# Antibody mutations against a mycobacterial acyl carrier protein

Target, acyl carrier protein from Mycobacteriaceae: MTSFPAVSQAVLSILRDDLNVDVTRVTPDARLVDDVGMDSVAFAVGMVAIEERLGVSLSEEELLTCETVGELQAAIAAKSTDE

Starting Fv, numbered sequentially along each chain (H: heavy, L: light; target residues are unprefixed): VH: QVQLVQSGAEVKKPGSSVKVSCKASGGTSDVYVIGWVRQAPGQGLEWVGSVLPVIDKTNYARKFQGRVTITADKSSNIAYMELTSLRFEDTAVYYCARRDSRFLKKPSDGDGGAFAVWGQGTTVTVSS VL: QSALTQPPSASGSPGQSVTISCTGTYNDIRFTYYFSWYQQHAGKVPKLMIFEDSKRASGVPDRFSGSKSGNTASLTVSGLQAEDEADYYCSSYRSFFSPVVFGGGTKLTVL

Predicted starting complex, target first:
């Protein structure tokens, strides 16, 4: 049982490399809009990066319902098959 | 109201190239996609590729990979599709069409990722 | 979806209902797939009728409805009118930037 899983390296690399976010203080409870500062361009870039780098796609609705980095990570995990 | 106006008809020889333009006017959002869809005489619709101008990202249907280049000039709101090494089978009407995203700060003219707005089409005829 | 199969033709008399099917090849949990439907009258540009499986585009009459079950989308035209005679294309997409696949089209004839 884990109460706060660490942010995955895959998610951190998208935030850092594709979205130019300073990831040194990003935690699972960081809010995508209010804390990370994502706007419409960042959501569009993030959606493209998730599909290209991770091989899954979230719908726009699924991505927009994520409030925090942890929720985004969980949504990605729910789409992934453990290979 | 978003409108898409395309360049005029083209007659080309096999082996040459064509570049079709698509000018957008009336839109309010910077986050949108211009897709290119073609239709050969008597045939169905076929997606060629798309561009997301805000970050200049493109994707192409596998069939056209290596022969098509899609670009966008954000400052002029014009997208272009260039198709090279033309064959007789490339004779078609080429449409541009707009897809909008729900990631908007302002009201959108589009409908949820589908091709809501279409240009008038550009007829490209490849003949000897 | 890598391919979408539609019947090449469909027909009905005025006032009847007609359903056009569109079947994809697979449904993968890693992706969320949506279907859209386009109407094209002879010599005209395509017009979006249905998006996100069942939502009507602006200005589209209530007699057009869409649904999805598994990897099969359906367009139903009720109260068929002469003006509904056109080609109908389904399309599959995941998002506003994703690749797009079109079905082969269905010619709807109003008898």
């Amino acid at each position: 049982m884990t109460s706060f899983p660490a942010v995955s390296q895959a998610v951190l690399s998208i935030l850092r490399d594709d979205l130019n976010v300073d990831v040194t203080r990003v935690t699972p409870d960081a809010r995508l809009v209010d804390d990370v500062g994502m706007d419409s361009v960042a959501f569009a870039v993030g959606m493209v990066a998730i599909e290209e780098r991770l091989g899954v796609s979230l719908s726009e609705e699924e991505l927009l319902t994520c409030e925090t980095v942890g929720e985004l990570q969980a949504a990605i995990a729910a789409k992934s098959t453990d290979e | 109201q978003v409108q898409l106006v395309q360049s005029g008809a083209e007659v080309k020889k096999p082996g040459s190239s064509v570049k079709v333009s698509c000018k957008a006017s009336g839109g309010t959002s910077d986050v949108y996609v211009i897709g290119w869809v073609r239709q050969a005489p008597g045939q169905g619709l076929e997606w060629v590729g798309s561009v997301l101008p805000v970050i200049d990202k493109t994707n192409y249907a596998r069939k056209f990979q290596g022969r098509v280049t899609i670009t966008a000039d954000k400052s002029s709101n014009i997208a272009y599709m260039e198709l090279t090494s033309l064959r007789f089978e490339d004779t078609a009407v080429y449409y541009c069409a707009r897809r909008d995203s729900r990631f908007l700060k302002k009201p959108s003219d589009g409908d949820g990722g589908a091709f809501a707005v279409w240009g008038q089409g550009t007829t490209v005829t490849v003949s000897s | 979806q890598s391919a979408l199969t539609q019947p090449p033709s469909a027909s009905g008399s005025p006032g009847q209902s007609v359903t056009i099917s569109c079947t994809g090849t697979y449904n993968d949990i890693r992706f969320t797939y949506y279907f859209s439907w386009y109407q094209q009258h002879a010599g005209k540009v395509p017009k979006l009728m249905i998006f996100e499986d069942s939502k009507r585009a602006s200005g589209v009459p209530d007699r057009f409805s869409g649904s999805k079950s598994g990897n099969t989308a359906s367009l139903t035209v009720s109260g068929l009118q002469a003006e509904d005679e056109a080609d109908y294309y389904c399309s599959s997409y995941r998002s506003f930037f994703s690749p797009v696949v079109f079905g082969g089209g269905t010619k709807l004839t109003v008898l």

All structures and binding effects here are model predictions, not experimental findings.

## CDR-H3

Problem: Does H:Phe103Gly tend to improve or spoil binding?

Solution: It is predicted to spoil it. Phenylalanine nestles among Ser40, Phe43, Ala44, Met47, Glu60, Leu63 and Leu64, a largely hydrophobic patch. With glycine, the complex cannot be modelled reliably, suggesting that the ring is an anchor.

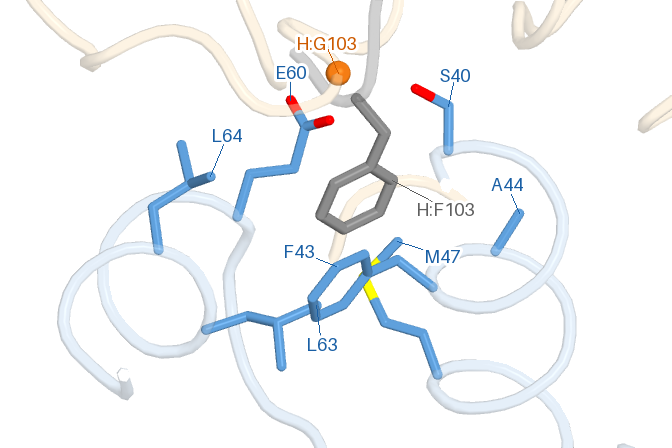
H:Phe103Gly beside Phe43, Met47 and Leu63, with the old side chain gray, the new orange and target residues blue. The close-ups each come from a single predicted structure, whose polar contacts are dashed; the discussion ignores those that don't recur across predictions.

Problem: Does H:Leu104Asn strengthen or weaken the complex?

Solution: It strengthens the modelled complex and enters the parent sequence, the best design so far. Both side chains only graze Ser40. Elsewhere, L:Lys55 gains a salt bridge to Glu61 while L:Thr32 loses its hydrogen bond to Glu62. A polar residue may suit this marginal position, but the contacts give no clear explanation.

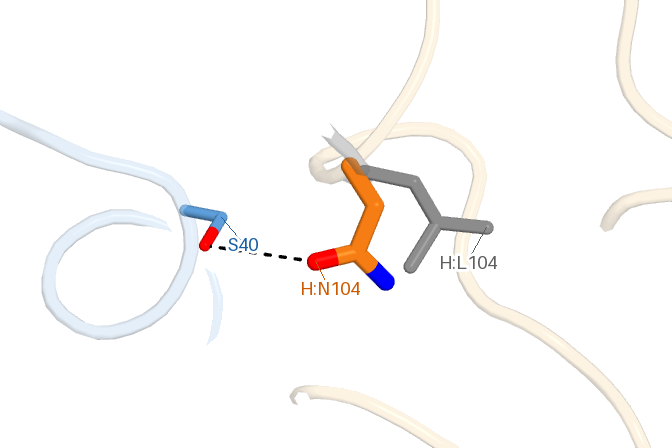
H:Leu104Asn beside Ser40.

Problem: Weaker or stronger: the binder with H:Phe103Trp?

Solution: Weaker, by prediction, so phenylalanine stays. Tryptophan touches the same residues, and packing is added from H:Ile55 to Val48 and H:Arg102 to Leu64. However, L:Arg30 loses its backbone hydrogen bond to Ser57. The larger ring may shift the binder's fit.

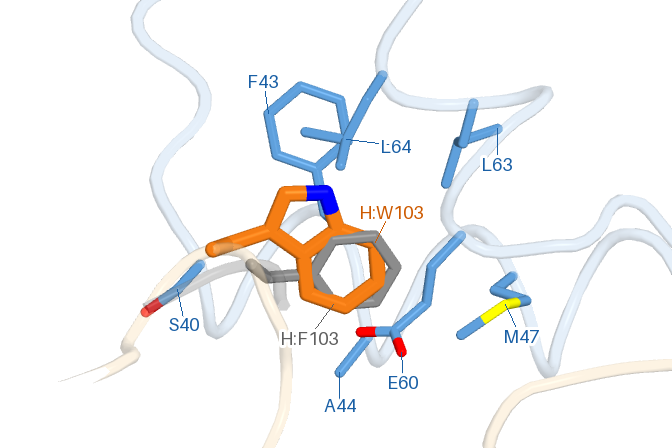
H:Phe103Trp beside Phe43, Met47 and Leu63.

## CDR-L1 and CDR-H2

Problem: Can the L:Ile29Gln variant out-bind the parent sequence?

Solution: No, it ties in the model and is dropped. Either residue just brushes Lys79. The L:Thr32 bond to Glu62 returns and the L:Lys55 bridge to Glu61 disappears, so that exchange alone seems to matter little.

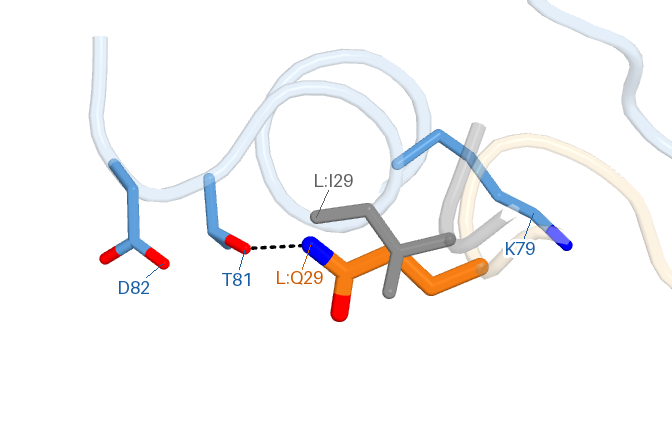
L:Ile29Gln near Lys79, Thr81 and Asp82.

Problem: What is the binding outcome of H:Lys57Arg?

Solution: No meaningful shift is predicted, and lysine stays. Both positively charged side chains form a salt bridge with the target's Glu52.

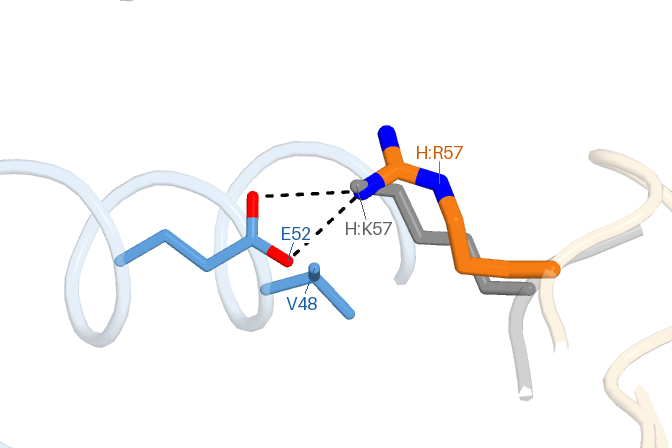
H:Lys57Arg beside Val48 and Glu52.

## CDR-L3

Problem: How does L:Ser95His/L:Phe96Leu compare with the parent sequence?

Solution: It is expected to outperform it, and both mutations are kept. Histidine preserves serine's hydrogen bond to Glu51 and adds packing against Met47. Leucine, like phenylalanine, rests on Met47 and Glu60, and L:Thr32 regains its bond to Glu62. Histidine may suit a spot that is both polar and hydrophobic, but neither mutation can be credited alone.

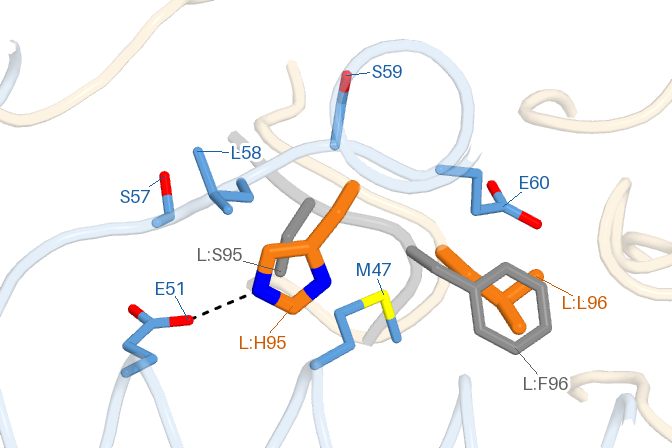
L:Ser95His/L:Phe96Leu beside Met47, Glu51 and Glu60.

## The interface edge in CDR-H3, CDR-L1 and CDR-H2

Problem: Does H:Pro107Arg tend to help or harm binding?

Solution: Neither, the model suggests, so proline stays. Neither residue makes lasting contact with the target, leaving the new charge without a partner there.

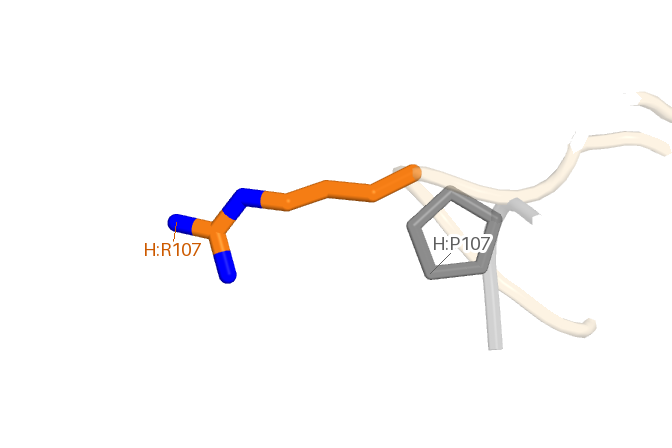
H:Pro107Arg, with no target residue close enough to draw.

Problem: Does L:Ile29Tyr strengthen or weaken the complex?

Solution: Neither, in the prediction, and the candidate is set aside. Isoleucine skims Ala78, Lys79 and Thr81, and tyrosine only the latter two. As with glutamine, contact seems too light for the chemistry to matter.

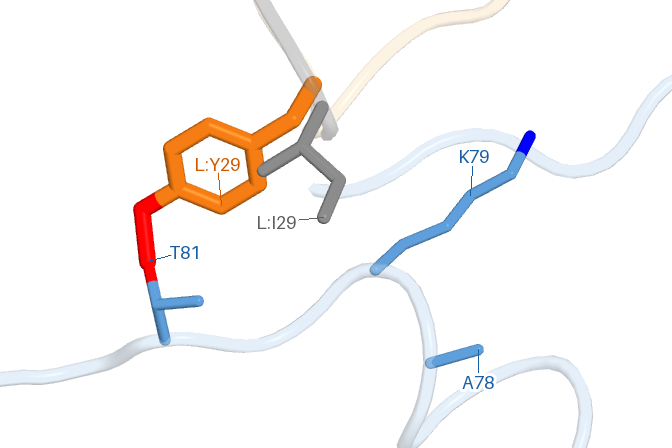
L:Ile29Tyr near Ala78, Lys79 and Thr81.

Problem: Weaker or stronger: the updated parent sequence with H:Lys57Arg?

Solution: Again neither is predicted, and lysine remains. Arginine keeps the bridge to Glu52 but loses lysine's packing on Val48. The charge pair probably matters more than that packing.

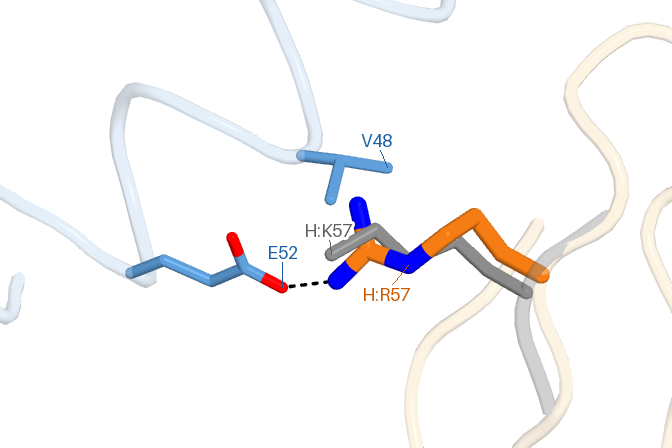
H:Lys57Arg near Val48 and Glu52.

## CDR-L3 and CDR-L1

Problem: Can the L:His95Leu variant out-bind the parent sequence?

Solution: No, its predicted binding falls far short, so histidine stays. Leucine packs against Met47 and Ser57 but cannot hydrogen-bond to Glu51. L:Arg94 also loses its packing on Ser57, and a new H:Arg99 salt bridge to Glu60 fails to compensate. Glu51 appears to need the polar partner that serine and histidine both supply.

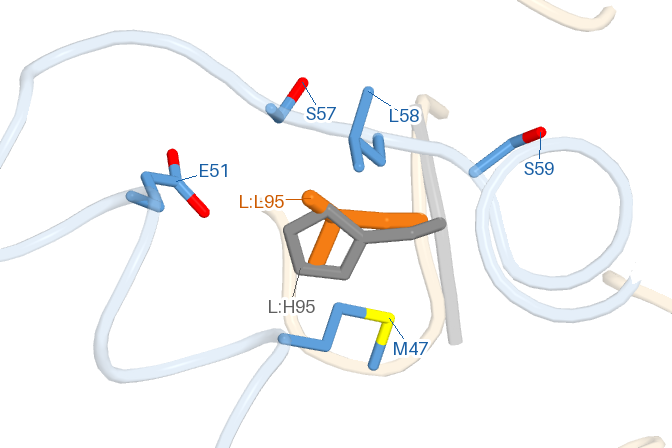
L:His95Leu beside Met47, Glu51 and Ser57.

Problem: What is the binding outcome of L:Thr32Lys?

Solution: The model shows no real change, so threonine stays. Its hydrogen bonds to Glu62 and Lys79 give way to a salt bridge with Glu61 and packing on Glu62. Hydrogen bonds appear from L:Tyr34 to Glu61, L:Arg94 to Ser57 and the L:Leu96 backbone to Glu60. Meanwhile, H:Arg102 loses its Glu61 bridge, and L:Arg30 lets go of Val56 and Ser57. Gains and losses seem to cancel.

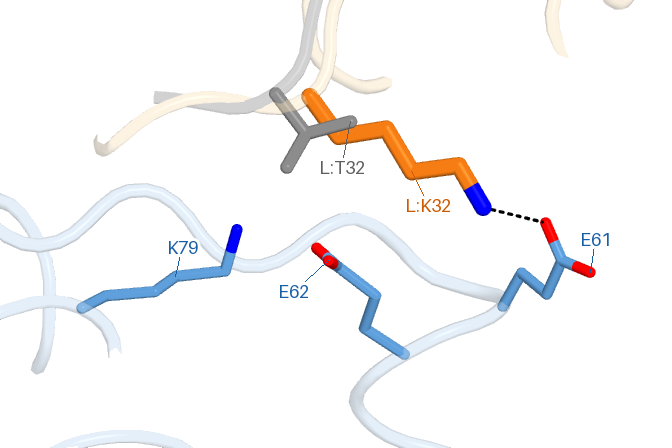
L:Thr32Lys beside Glu61, Glu62 and Lys79.

## Around Ser59, Glu60 and Leu64

Problem: How does H:Gly113Asn compare with the parent sequence?

Solution: It probably matches it in computed binding and is not kept. Glycine has no persistent target contact, and asparagine only just reaches Glu60.

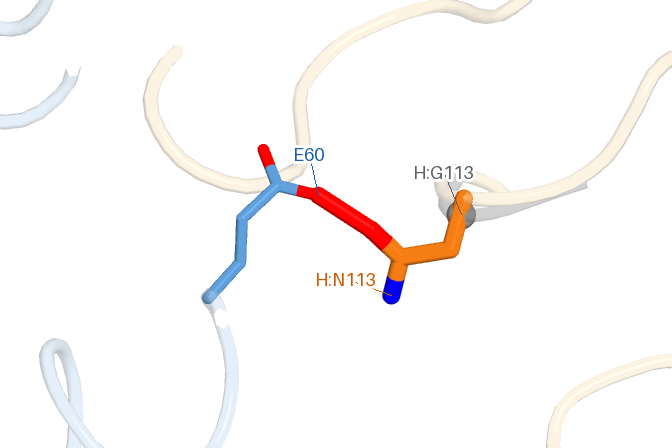
H:Gly113Asn near Glu60.

Problem: Does L:Tyr34Phe tend to improve or spoil binding?

Solution: It is predicted to do neither, and tyrosine stays. Removing the hydroxyl removes a hydrogen bond to Ser59 while the ring still packs there, so that bond looks dispensable.

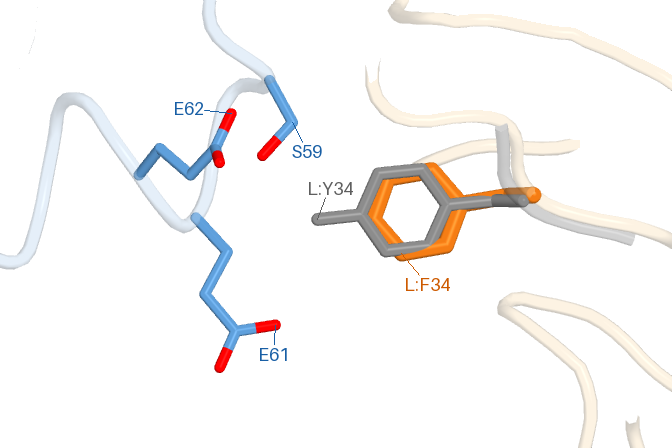
L:Tyr34Phe beside Ser59, Glu61 and Glu62.

Problem: Does H:Lys106Leu/H:Ser108Leu strengthen or weaken the complex?

Solution: Neither, as modelled, and both are dropped. The original residues have no stable target contact. H:Leu108 now packs against Leu64 and H:Leu106 brushes it, but this extra hydrophobic contact brings no evident benefit.

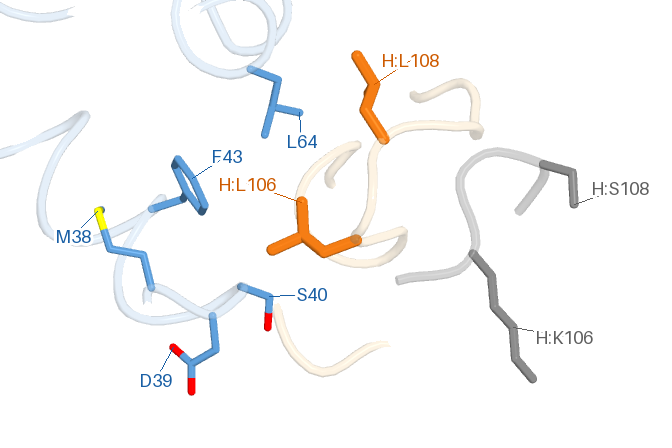
H:Lys106Leu/H:Ser108Leu near Phe43 and Leu64, with the old binder laid onto the new pose.

Problem: Weaker or stronger: the binder with H:Asp100Thr?

Solution: Neither is expected, so aspartate remains. Threonine gives up aspartate's faint contact with Glu60, and H:Arg102 loses its bridge to Glu61. Relief from having two acids close together might offset that loss.

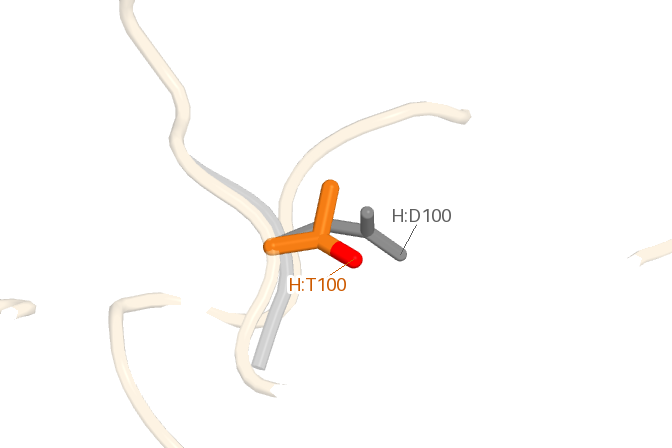
H:Asp100Thr, with no target residue close enough to draw.

## The light-chain loops

Problem: Can the L:Glu52Asn/L:His95Lys variant out-bind the parent sequence?

Solution: No, it is predicted to bind far more weakly and is discarded. Asparagine removes a negative charge near Glu61, while lysine replaces the histidine touching Met47 and Glu51. Both look electrostatically sensible, yet no reliable binding arrangement emerges. The earlier leucine result makes L:Lys95 a suspect, but the two effects cannot be separated.

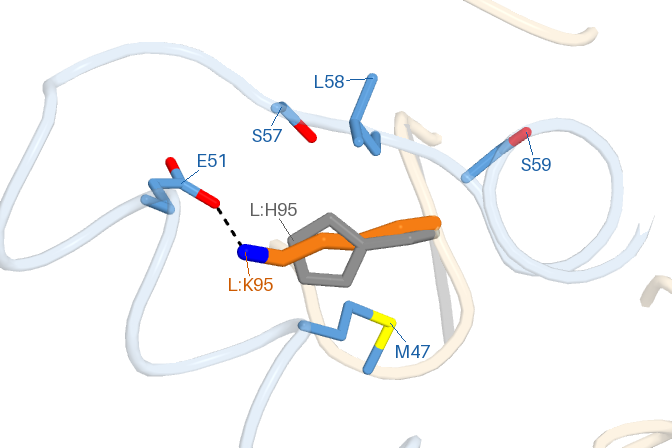
L:His95Lys beside Met47, Glu51 and Ser57.

Problem: What is the binding outcome of L:Tyr34Leu?

Solution: A predicted improvement, and leucine is kept. Tyrosine packs against and hydrogen-bonds to Ser59, whereas leucine hardly reaches it, and H:Arg102 gains packing on Glu61. Since phenylalanine made no difference, losing the ring's bulk may be what helps, perhaps by letting neighbouring residues settle.

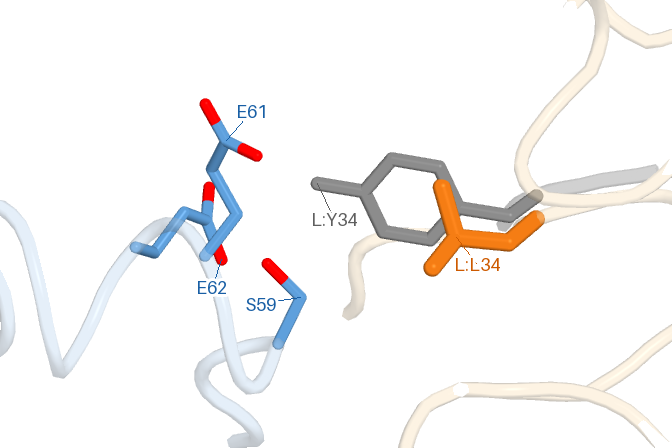
L:Tyr34Leu beside Ser59, Glu61 and Glu62.

## What this target wants from a binder

The best design carries H:Leu104Asn/L:Tyr34Leu/L:Ser95His/L:Phe96Leu. It is predicted to bind far better than the start, with moderate confidence in the modelled interface.

Final sequence: VH: QVQLVQSGAEVKKPGSSVKVSCKASGGTSDVYVIGWVRQAPGQGLEWVGSVLPVIDKTNYARKFQGRVTITADKSSNIAYMELTSLRFEDTAVYYCARRDSRFNKKPSDGDGGAFAVWGQGTTVTVSS VL: QSALTQPPSASGSPGQSVTISCTGTYNDIRFTYLFSWYQQHAGKVPKLMIFEDSKRASGVPDRFSGSKSGNTASLTVSGLQAEDEADYYCSSYRHLFSPVVFGGGTKLTVL

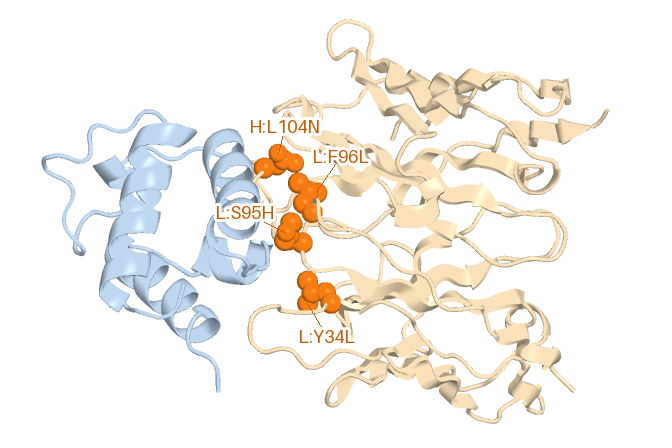
The final complex, with the target pale blue, the binder pale orange and the side chains that differ from the start as orange spheres.

The predictions favor H:Phe103 on the hydrophobic patch around Phe43, Met47 and Leu63, over both glycine and tryptophan. They also favor L:His95, alongside L:Leu96, touching Met47 while hydrogen-bonding to Glu51. Leucine is preferred to an aromatic ring at L:34, and asparagine to leucine at H:104.

Positive side chains meet the target's acids in the final model: H:Lys57 with Glu52 (arginine serves equally), L:Arg94 with Glu51, and H:Arg102 and L:Lys55 with Glu61. H:Ser101 hydrogen-bonds to Glu60, L:Thr32 to Glu62 and Lys79, and the L:Arg30 backbone to Ser57. H:Val31, H:Val54, L:Phe31 and L:Phe97 pack against target valines, though no candidate tests them.

The predictions argue against resizing H:Phe103, leaving Glu51 without its hydrogen bond from L:95, or combining L:Glu52Asn with L:His95Lys. The charge and bulk tried at the edge of the interface bring no computed gain.